Q: What are the two sequences?

A: The target is a DUF4274 domain-containing protein from Erysipelotrichaceae: MTYEDMQKQIDQYNWDDVFEFVKNLLNEPLCDLALAIKIFYLGDGYGFLINGNSCQNAWNTLMQKLYQDILAGKYKNNHPYEIPLTKVQVYKMKKMNIPPVFYEGYEGD

The starting binder is an antibody Fv, with heavy (HC) and light (LC) chains each numbered sequentially: VH: QVQLVESGGGVVQPGRSLRLSCAASGFTFSDDDMHWVRQAPGKGLEWVALILNNGRFQYYSDSVKGRFTISRDNSKNTLYLQLKSLRPDDTAVYYCVGLDVYEDSYYLDHWGQGTLVTVSS VL: DIQMTQSPSSLSASIGDRVTITCRASRHIGNFLNWYQHKPGRAPKLLIYEASNLEAGVPSRFSGSGSGTDFTFTISSLQPEDFATYYCQQGNSARLAFGGGTKVDIK

Predicted complex (target, then binder):
Amino acid sequence: MTYEDMQKQIDQYNWDDVFEFVKNLLNEPLCDLALAIKIFYLGDGYGFLINGNSCQNAWNTLMQKLYQDILAGKYKNNHPYEIPLTKVQVYKMKKMNIPPVFYEGYEGD
Amino acid sequence: QVQLVESGGGVVQPGRSLRLSCAASGFTFSDDDMHWVRQAPGKGLEWVALILNNGRFQYYSDSVKGRFTISRDNSKNTLYLQLKSLRPDDTAVYYCVGLDVYEDSYYLDHWGQGTLVTVSS
Amino acid sequence: DIQMTQSPSSLSASIGDRVTITCRASRHIGNFLNWYQHKPGRAPKLLIYEASNLEAGVPSRFSGSGSGTDFTFTISSLQPEDFATYYCQQGNSARLAFGGGTKVDIK
């Protein structure tokens, strides 16, 4: 599966569906930090980070795993990417001490 | 000084299209996330759309999603709103709004004076 | 989307009165709520950000309080220039929401 195929598939994914497809994309060898961050925000990663979460469900389990994998450096900076957040949202994340990887982006080499 | 000047409003029939423009000056336009906010006659403020500072991400209220398109040209310091399939309840003054956070501490917003769109048969 | 319920929709008051306006969010928004003043023919003006912080140049008679879902805006002693419509606005998400507004009229 090419990187472009993965991008198309996640753009078309219905987040009301089961998460096995998303888990499989996140485990693809070509899945880099750009794609992992894209997936995180398409799945409402901002809501996960800001609102806290007391519910244990499949969505929360996926997002917690993805959050930890991003922090642990599982994904490499192979493509430039921008963060789909407003300045106000970034300001809130900074106030909450959210790790910078979630709002800095990557312009490439 | 900071200025946002909307234009392109007018009277149109239902089902027609308009394109609104917002000319920005007095600040670094490419730094601001930009919104459209509208106010129907006798009603409150309603958020319409958002485009991020780099122009690559757009968000829409449910009332306009699929009918309106927000865009920007940072080289011309101009924000746009394409209004399609207009309905009488789209009648409103449309405001261009820029939002920023000064020194990671304070909200800073800029509002235009608005342009009137009237949709009537 | 987050719905903002603002009350009252209007009120009549005299100069010197204490005015109180409330706003309720449909879900928890922390303290990320702003208050705007809007006069006819003018752009809305930010008065209070993050629930309780006065914007620079805003008189101390304006105040805000609350967190989570319930917020209060107060004018301690109404002045002639304060007759306007007031809006709460949540900034917790990219998709902004305004309250329905409270028109403050002279009695």

Q: Where does it sit?

A: Mainly on a target loop, Glu82 to Thr86, and the helix that follows. HC CDR2 covers the loop, HC CDR3 meets target Lys87, Val88, Tyr91 and Lys94, and the LC reaches Tyr46 and Lys92. All structures and binding effects here are computed estimates that experiments would have to confirm. Each candidate is compared with the template, the best design so far.

Q: What happens with HC D104I, LC G91W and LC S93Q?

A: Together they are predicted to diminish binding sharply. Isoleucine cannot keep HC Asp104's salt bridge to target Lys94, and tryptophan adds great bulk in LC CDR3. No reliable pose emerges, and the blame cannot be divided.

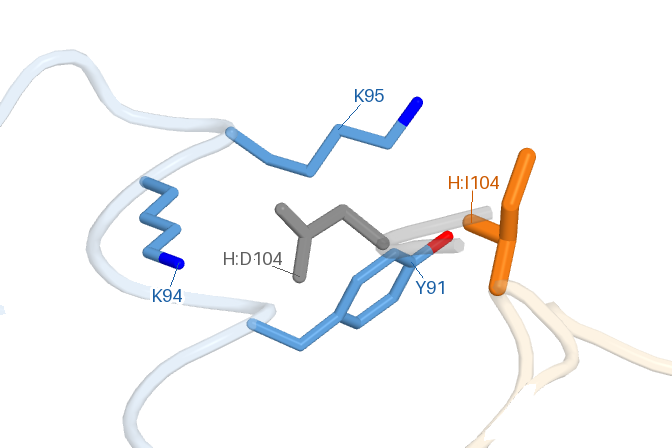
HC D104I is overlaid on the template's pose near target Tyr91, Lys94 and Lys95, with old side chains gray, new ones orange and target residues blue in all close-ups. Dashes in these pictures mark polar contacts in a single prediction; some don't hold up in repeat predictions, and the text doesn't count them.

Q: And HC D33S, HC R56H and LC S93R?

A: Predicted binding is again greatly diminished, with no dependable pose. HC Asp33 lay against target Thr86 and hydrogen-bonded to the Lys87 backbone, while HC Arg56 paired with Glu82. Shorter replacements may miss those partners.

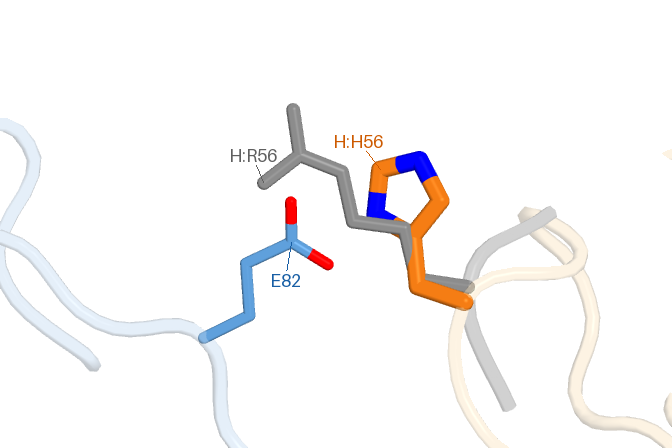
HC R56H is shown with target Glu82.

Q: How about HC F57I, S105R and Y107W?

A: This candidate is predicted to diminish binding. HC Phe57 covered target Glu82 to Pro84, and HC Tyr107 rested on Val88 and Tyr91. Both aromatic contacts are altered at once, and the uncertain pose leaves the cause open.

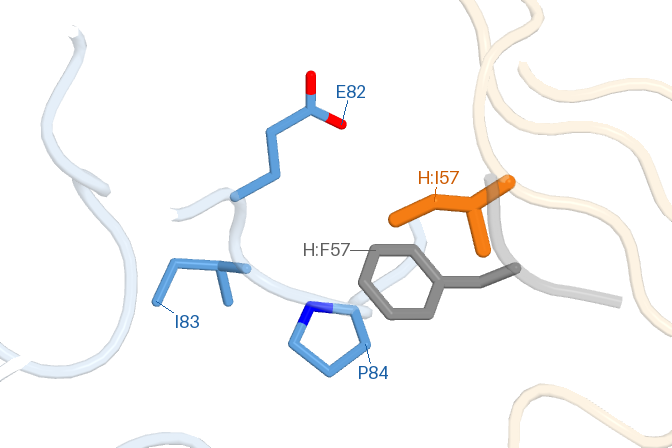
HC F57I is shown with target Glu82, Ile83 and Pro84.

Q: What does LC F32Y do?

A: It diminishes predicted binding. The CDR1 phenylalanine lay against target Lys92. The added hydroxyl may be hard to accommodate, though the pose is too uncertain to tell.

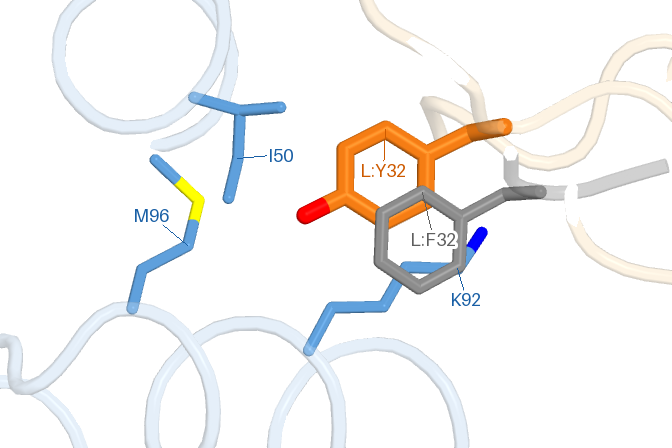
LC F32Y is shown with target Ile50, Lys92 and Met96.

Q: And HC N54W, in CDR2?

A: Binding is predicted to diminish steeply, and no convincing pose remains. The asparagine hydrogen-bonded to target Glu82, so a bulky indole probably suits this small polar position poorly.

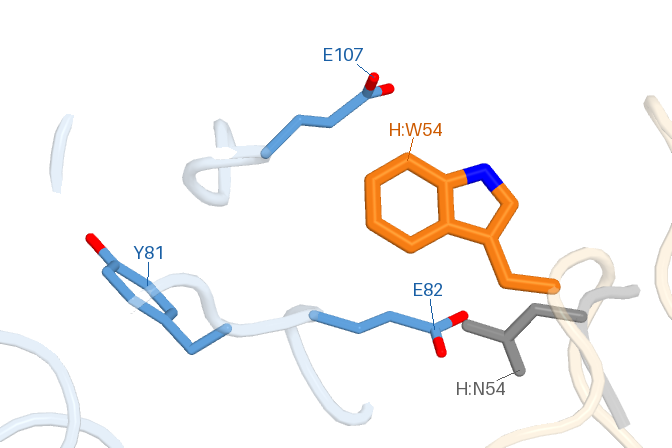
HC N54W is shown with target Tyr81, Glu82 and Glu107.

Q: What about LC N92D, in CDR3?

A: It is predicted to boost binding and becomes the template. Aspartate keeps the backbone hydrogen bond to target Tyr46 and adds a salt bridge to Lys92, while LC Phe32 gains contact with target Tyr91. Adding a complementary charge without changing size probably helps.

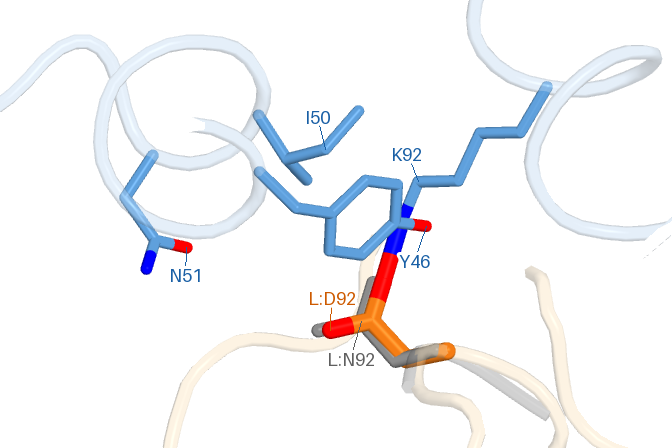
LC N92D is shown with target Tyr46, Ile50, Asn51 and Lys92.

Q: How does LC R27T fare?

A: Predicted binding is essentially unchanged, so the template stays. The CDR1 arginine hydrogen-bonded to target Asn51, whereas threonine has no lasting contact. That bond seems dispensable.

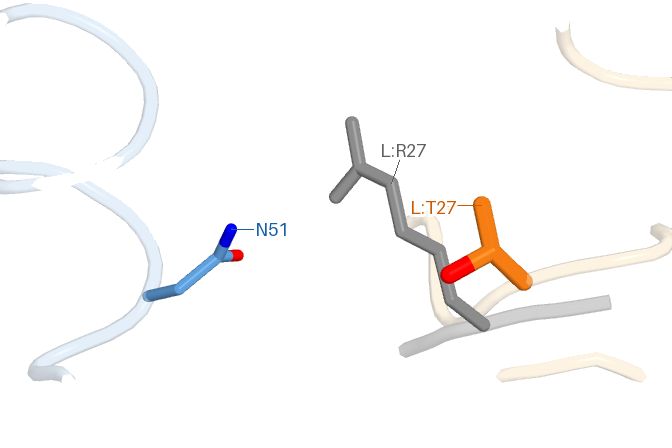
LC R27T is shown with target Asn51.

Q: And HC Y59D with LC I29V and G91F?

A: The combination is predicted to diminish binding severely, leaving no trustworthy pose. HC Tyr59 hydrogen-bonded to the backbone of target Pro84, which aspartate may not reach. LC Ile29 only grazed Lys92, and a phenylalanine at LC 91 could crowd Val88.

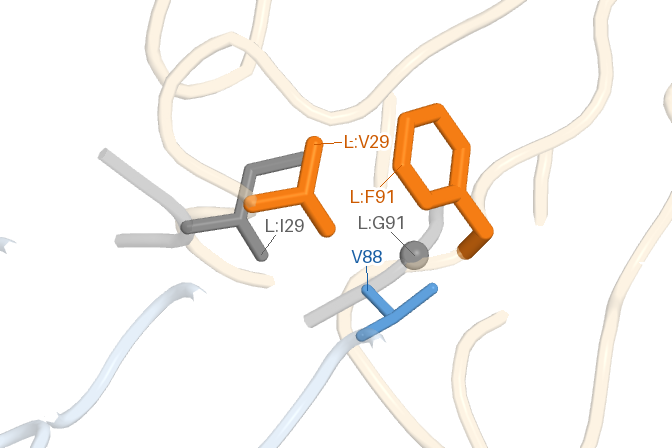
LC G91F and I29V are shown with target Val88.

Q: What of LC S93T alone?

A: The prediction is diminished binding. Serine and threonine both just brush target Tyr46 and Gln89, so the contacts do not explain it.

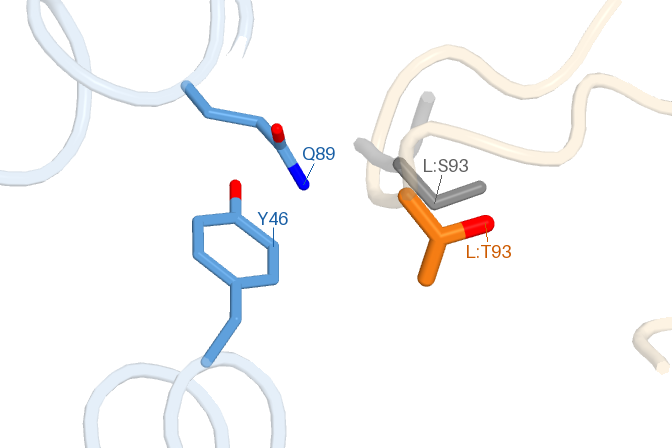
LC S93T is shown with target Tyr46 and Gln89.

Q: And LC G91V?

A: This mutation boosts predicted binding and joins the template. Glycine scarcely reached target Val88, but valine nestles against it. HC Asp33 and Val101 gain packing on Lys87, and HC Asn54 on Glu82, while HC Leu50 and Asp100 lose some. A compact hydrophobic group plausibly fills a gap that the earlier aromatics may have overfilled.

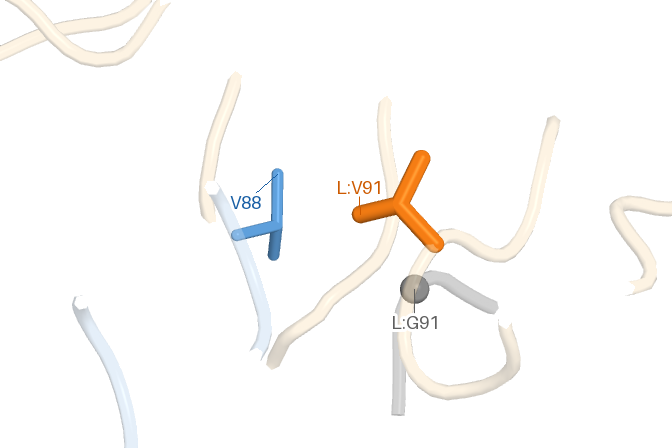
LC G91V is shown with target Val88.

Q: What follows from HC N53H, LC F32M and LC L96S?

A: They are predicted to boost binding, and all three enter the template. Histidine lies against target Lys87, which asparagine only skimmed. Methionine keeps the ring's contacts with Val88 and Lys92, and neither residue at LC 96 steadily touches the target. HC Leu99 gains Val88, and HC Ser105 and Tyr107 gain Tyr91, although LC Glu50 loses its hydrogen bond there. No single mutation can take the credit.

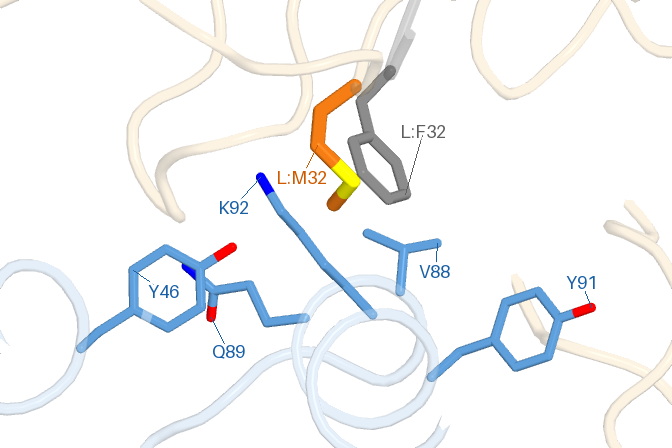
LC F32M is shown with target Tyr46, Val88, Gln89, Tyr91 and Lys92.

Q: What about HC H53N, D100N and Y107E?

A: These are expected to diminish binding. At target Lys87, the histidine's packing fades and HC Asp100's salt bridge becomes a hydrogen bond. Glutamate also gives up the tyrosine's contacts with Val88 and Tyr91. Any of these losses could contribute.

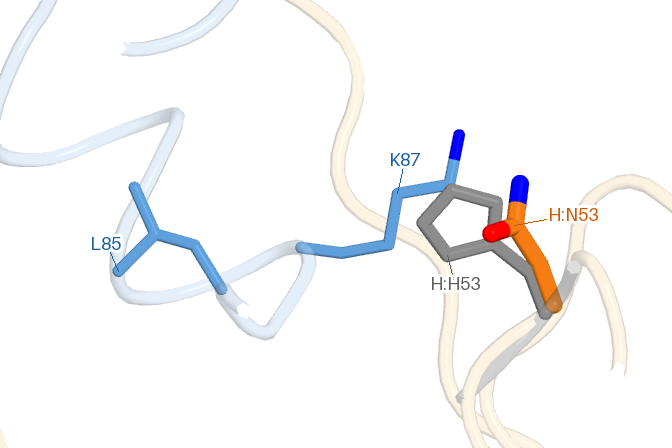
HC H53N is shown with target Leu85 and Lys87.

Q: And HC D104N, in CDR3?

A: It leaves predicted binding about level and is not adopted. Asparagine keeps the backbone hydrogen bond to target Tyr91 and replaces the Lys94 salt bridge with a hydrogen bond. The charge itself appears optional.

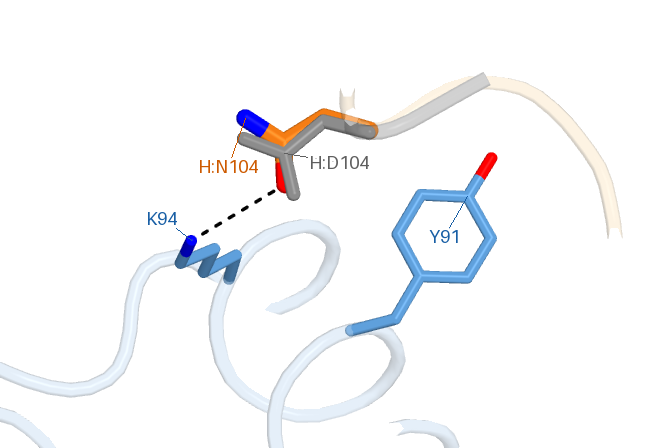
HC D104N is shown with target Tyr91 and Lys94.

Q: How do HC D33Y, HC L50S and LC M32Q fare?

A: A large drop in binding is predicted, with no settled pose. Tyrosine may not fit where HC Asp33 met target Thr86 and Lys87. Glutamine makes the contact with Val88 more polar, while HC Leu50 had little contact to lose. Their effects cannot be separated.

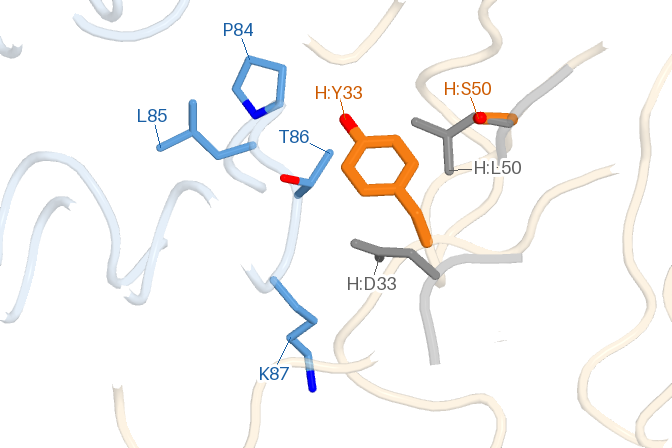
HC D33Y and L50S are overlaid on the template's pose beside target Pro84, Leu85, Thr86 and Lys87.

Q: What does HC F57L do?

A: It is predicted to diminish binding. Phenylalanine spans target Glu82, Ile83 and Pro84, but leucine holds only Pro84. The broad ring apparently covers this loop better than a branched chain.

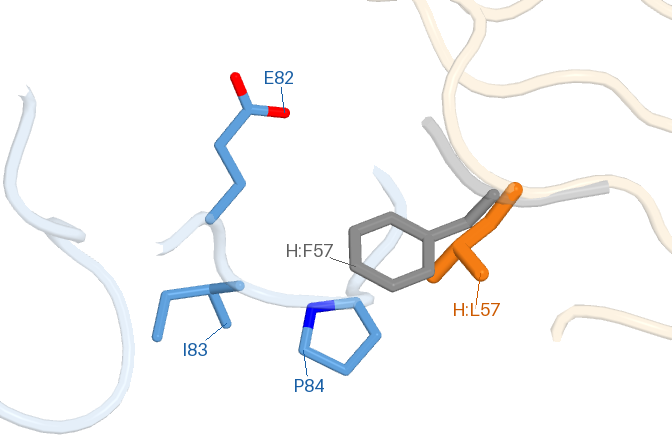
HC F57L is shown with target Glu82, Ile83 and Pro84.

Q: And HC D104V?

A: Predicted binding diminishes. Valine loses the aspartate's hold on target Tyr91 and Lys94, and neighbouring HC Ser105 loses its bond to Tyr91. New LC hydrogen bonds do not seem to compensate. Since asparagine is tolerated, this position probably needs a polar group.

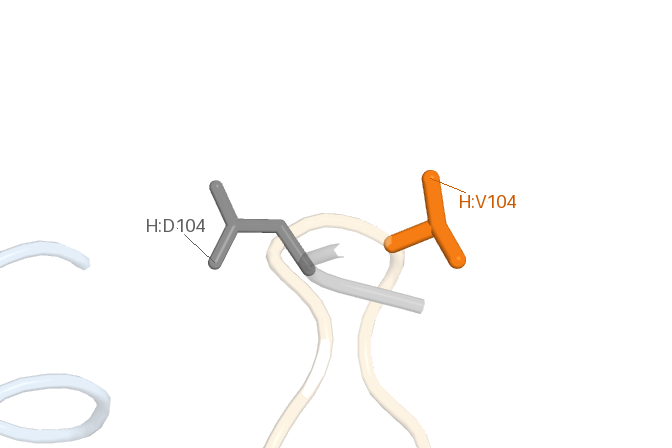
HC D104V is shown with the old binder overlaid on the new pose and no target residue close enough to draw.

Q: What about HC Y107R?

A: This candidate is predicted to diminish binding. Arginine abandons target Val88 and Tyr91, and although HC Tyr106 takes up those contacts, HC Asp104 loses packing. A charged chain seems a poor substitute for a ring on this hydrophobic patch.

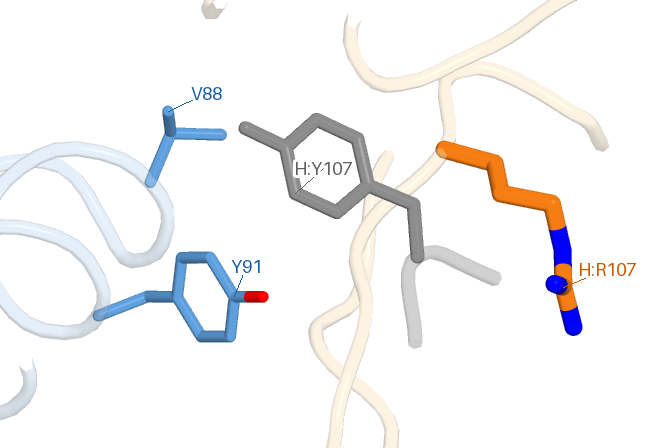
HC Y107R is shown with target Val88 and Tyr91.

Q: Which design is best overall?

A: The one carrying HC N53H and LC F32M, G91V, N92D and L96S. It is predicted to bind far better than the start, with a confidently modelled interface: VH: QVQLVESGGGVVQPGRSLRLSCAASGFTFSDDDMHWVRQAPGKGLEWVALILHNGRFQYYSDSVKGRFTISRDNSKNTLYLQLKSLRPDDTAVYYCVGLDVYEDSYYLDHWGQGTLVTVSS VL: DIQMTQSPSSLSASIGDRVTITCRASRHIGNMLNWYQHKPGRAPKLLIYEASNLEAGVPSRFSGSGSGTDFTFTISSLQPEDFATYYCQQVDSARSAFGGGTKVDIK

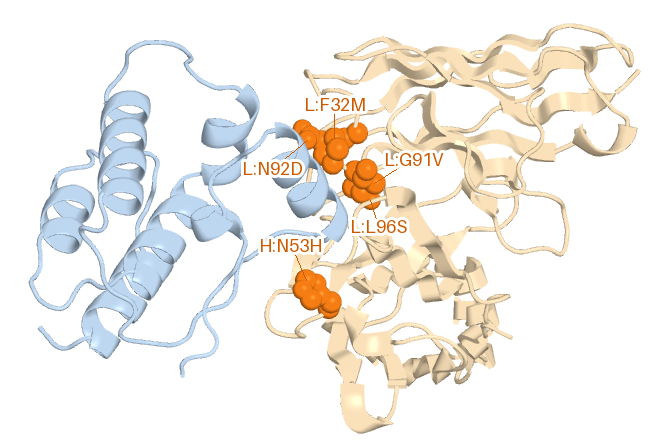
The final complex shows the target in pale blue, the binder in pale orange and side chains that differ from the start as orange spheres.

Q: So what does this target want from a binder?

A: The predictions favor hydrophobic cover for target Val88 and Tyr91, with compact valine at LC 91 and tyrosine at HC 107. Along the target loop, they favor phenylalanine at HC 57 and a small polar residue at HC 54, facing Glu82.

The target's lysines suit acidic or polar partners: HC Asp33 and Asp100 at Lys87, aspartate or asparagine at HC 104 for Lys94, and LC Glu50 at Lys95. Aspartate is also favored at LC 92, although the final model pairs it with target Tyr46 and Gln89 rather than Lys92. HC His53, LC Met32 and LC Ser96 are supported only as a group.

The predictions argue against tryptophan at HC 54, leucine at HC 57, valine at HC 104, arginine at HC 107, tyrosine at LC 32 and threonine at LC 93. Aromatics at LC 91 are suspect too, though they appear only alongside other mutations.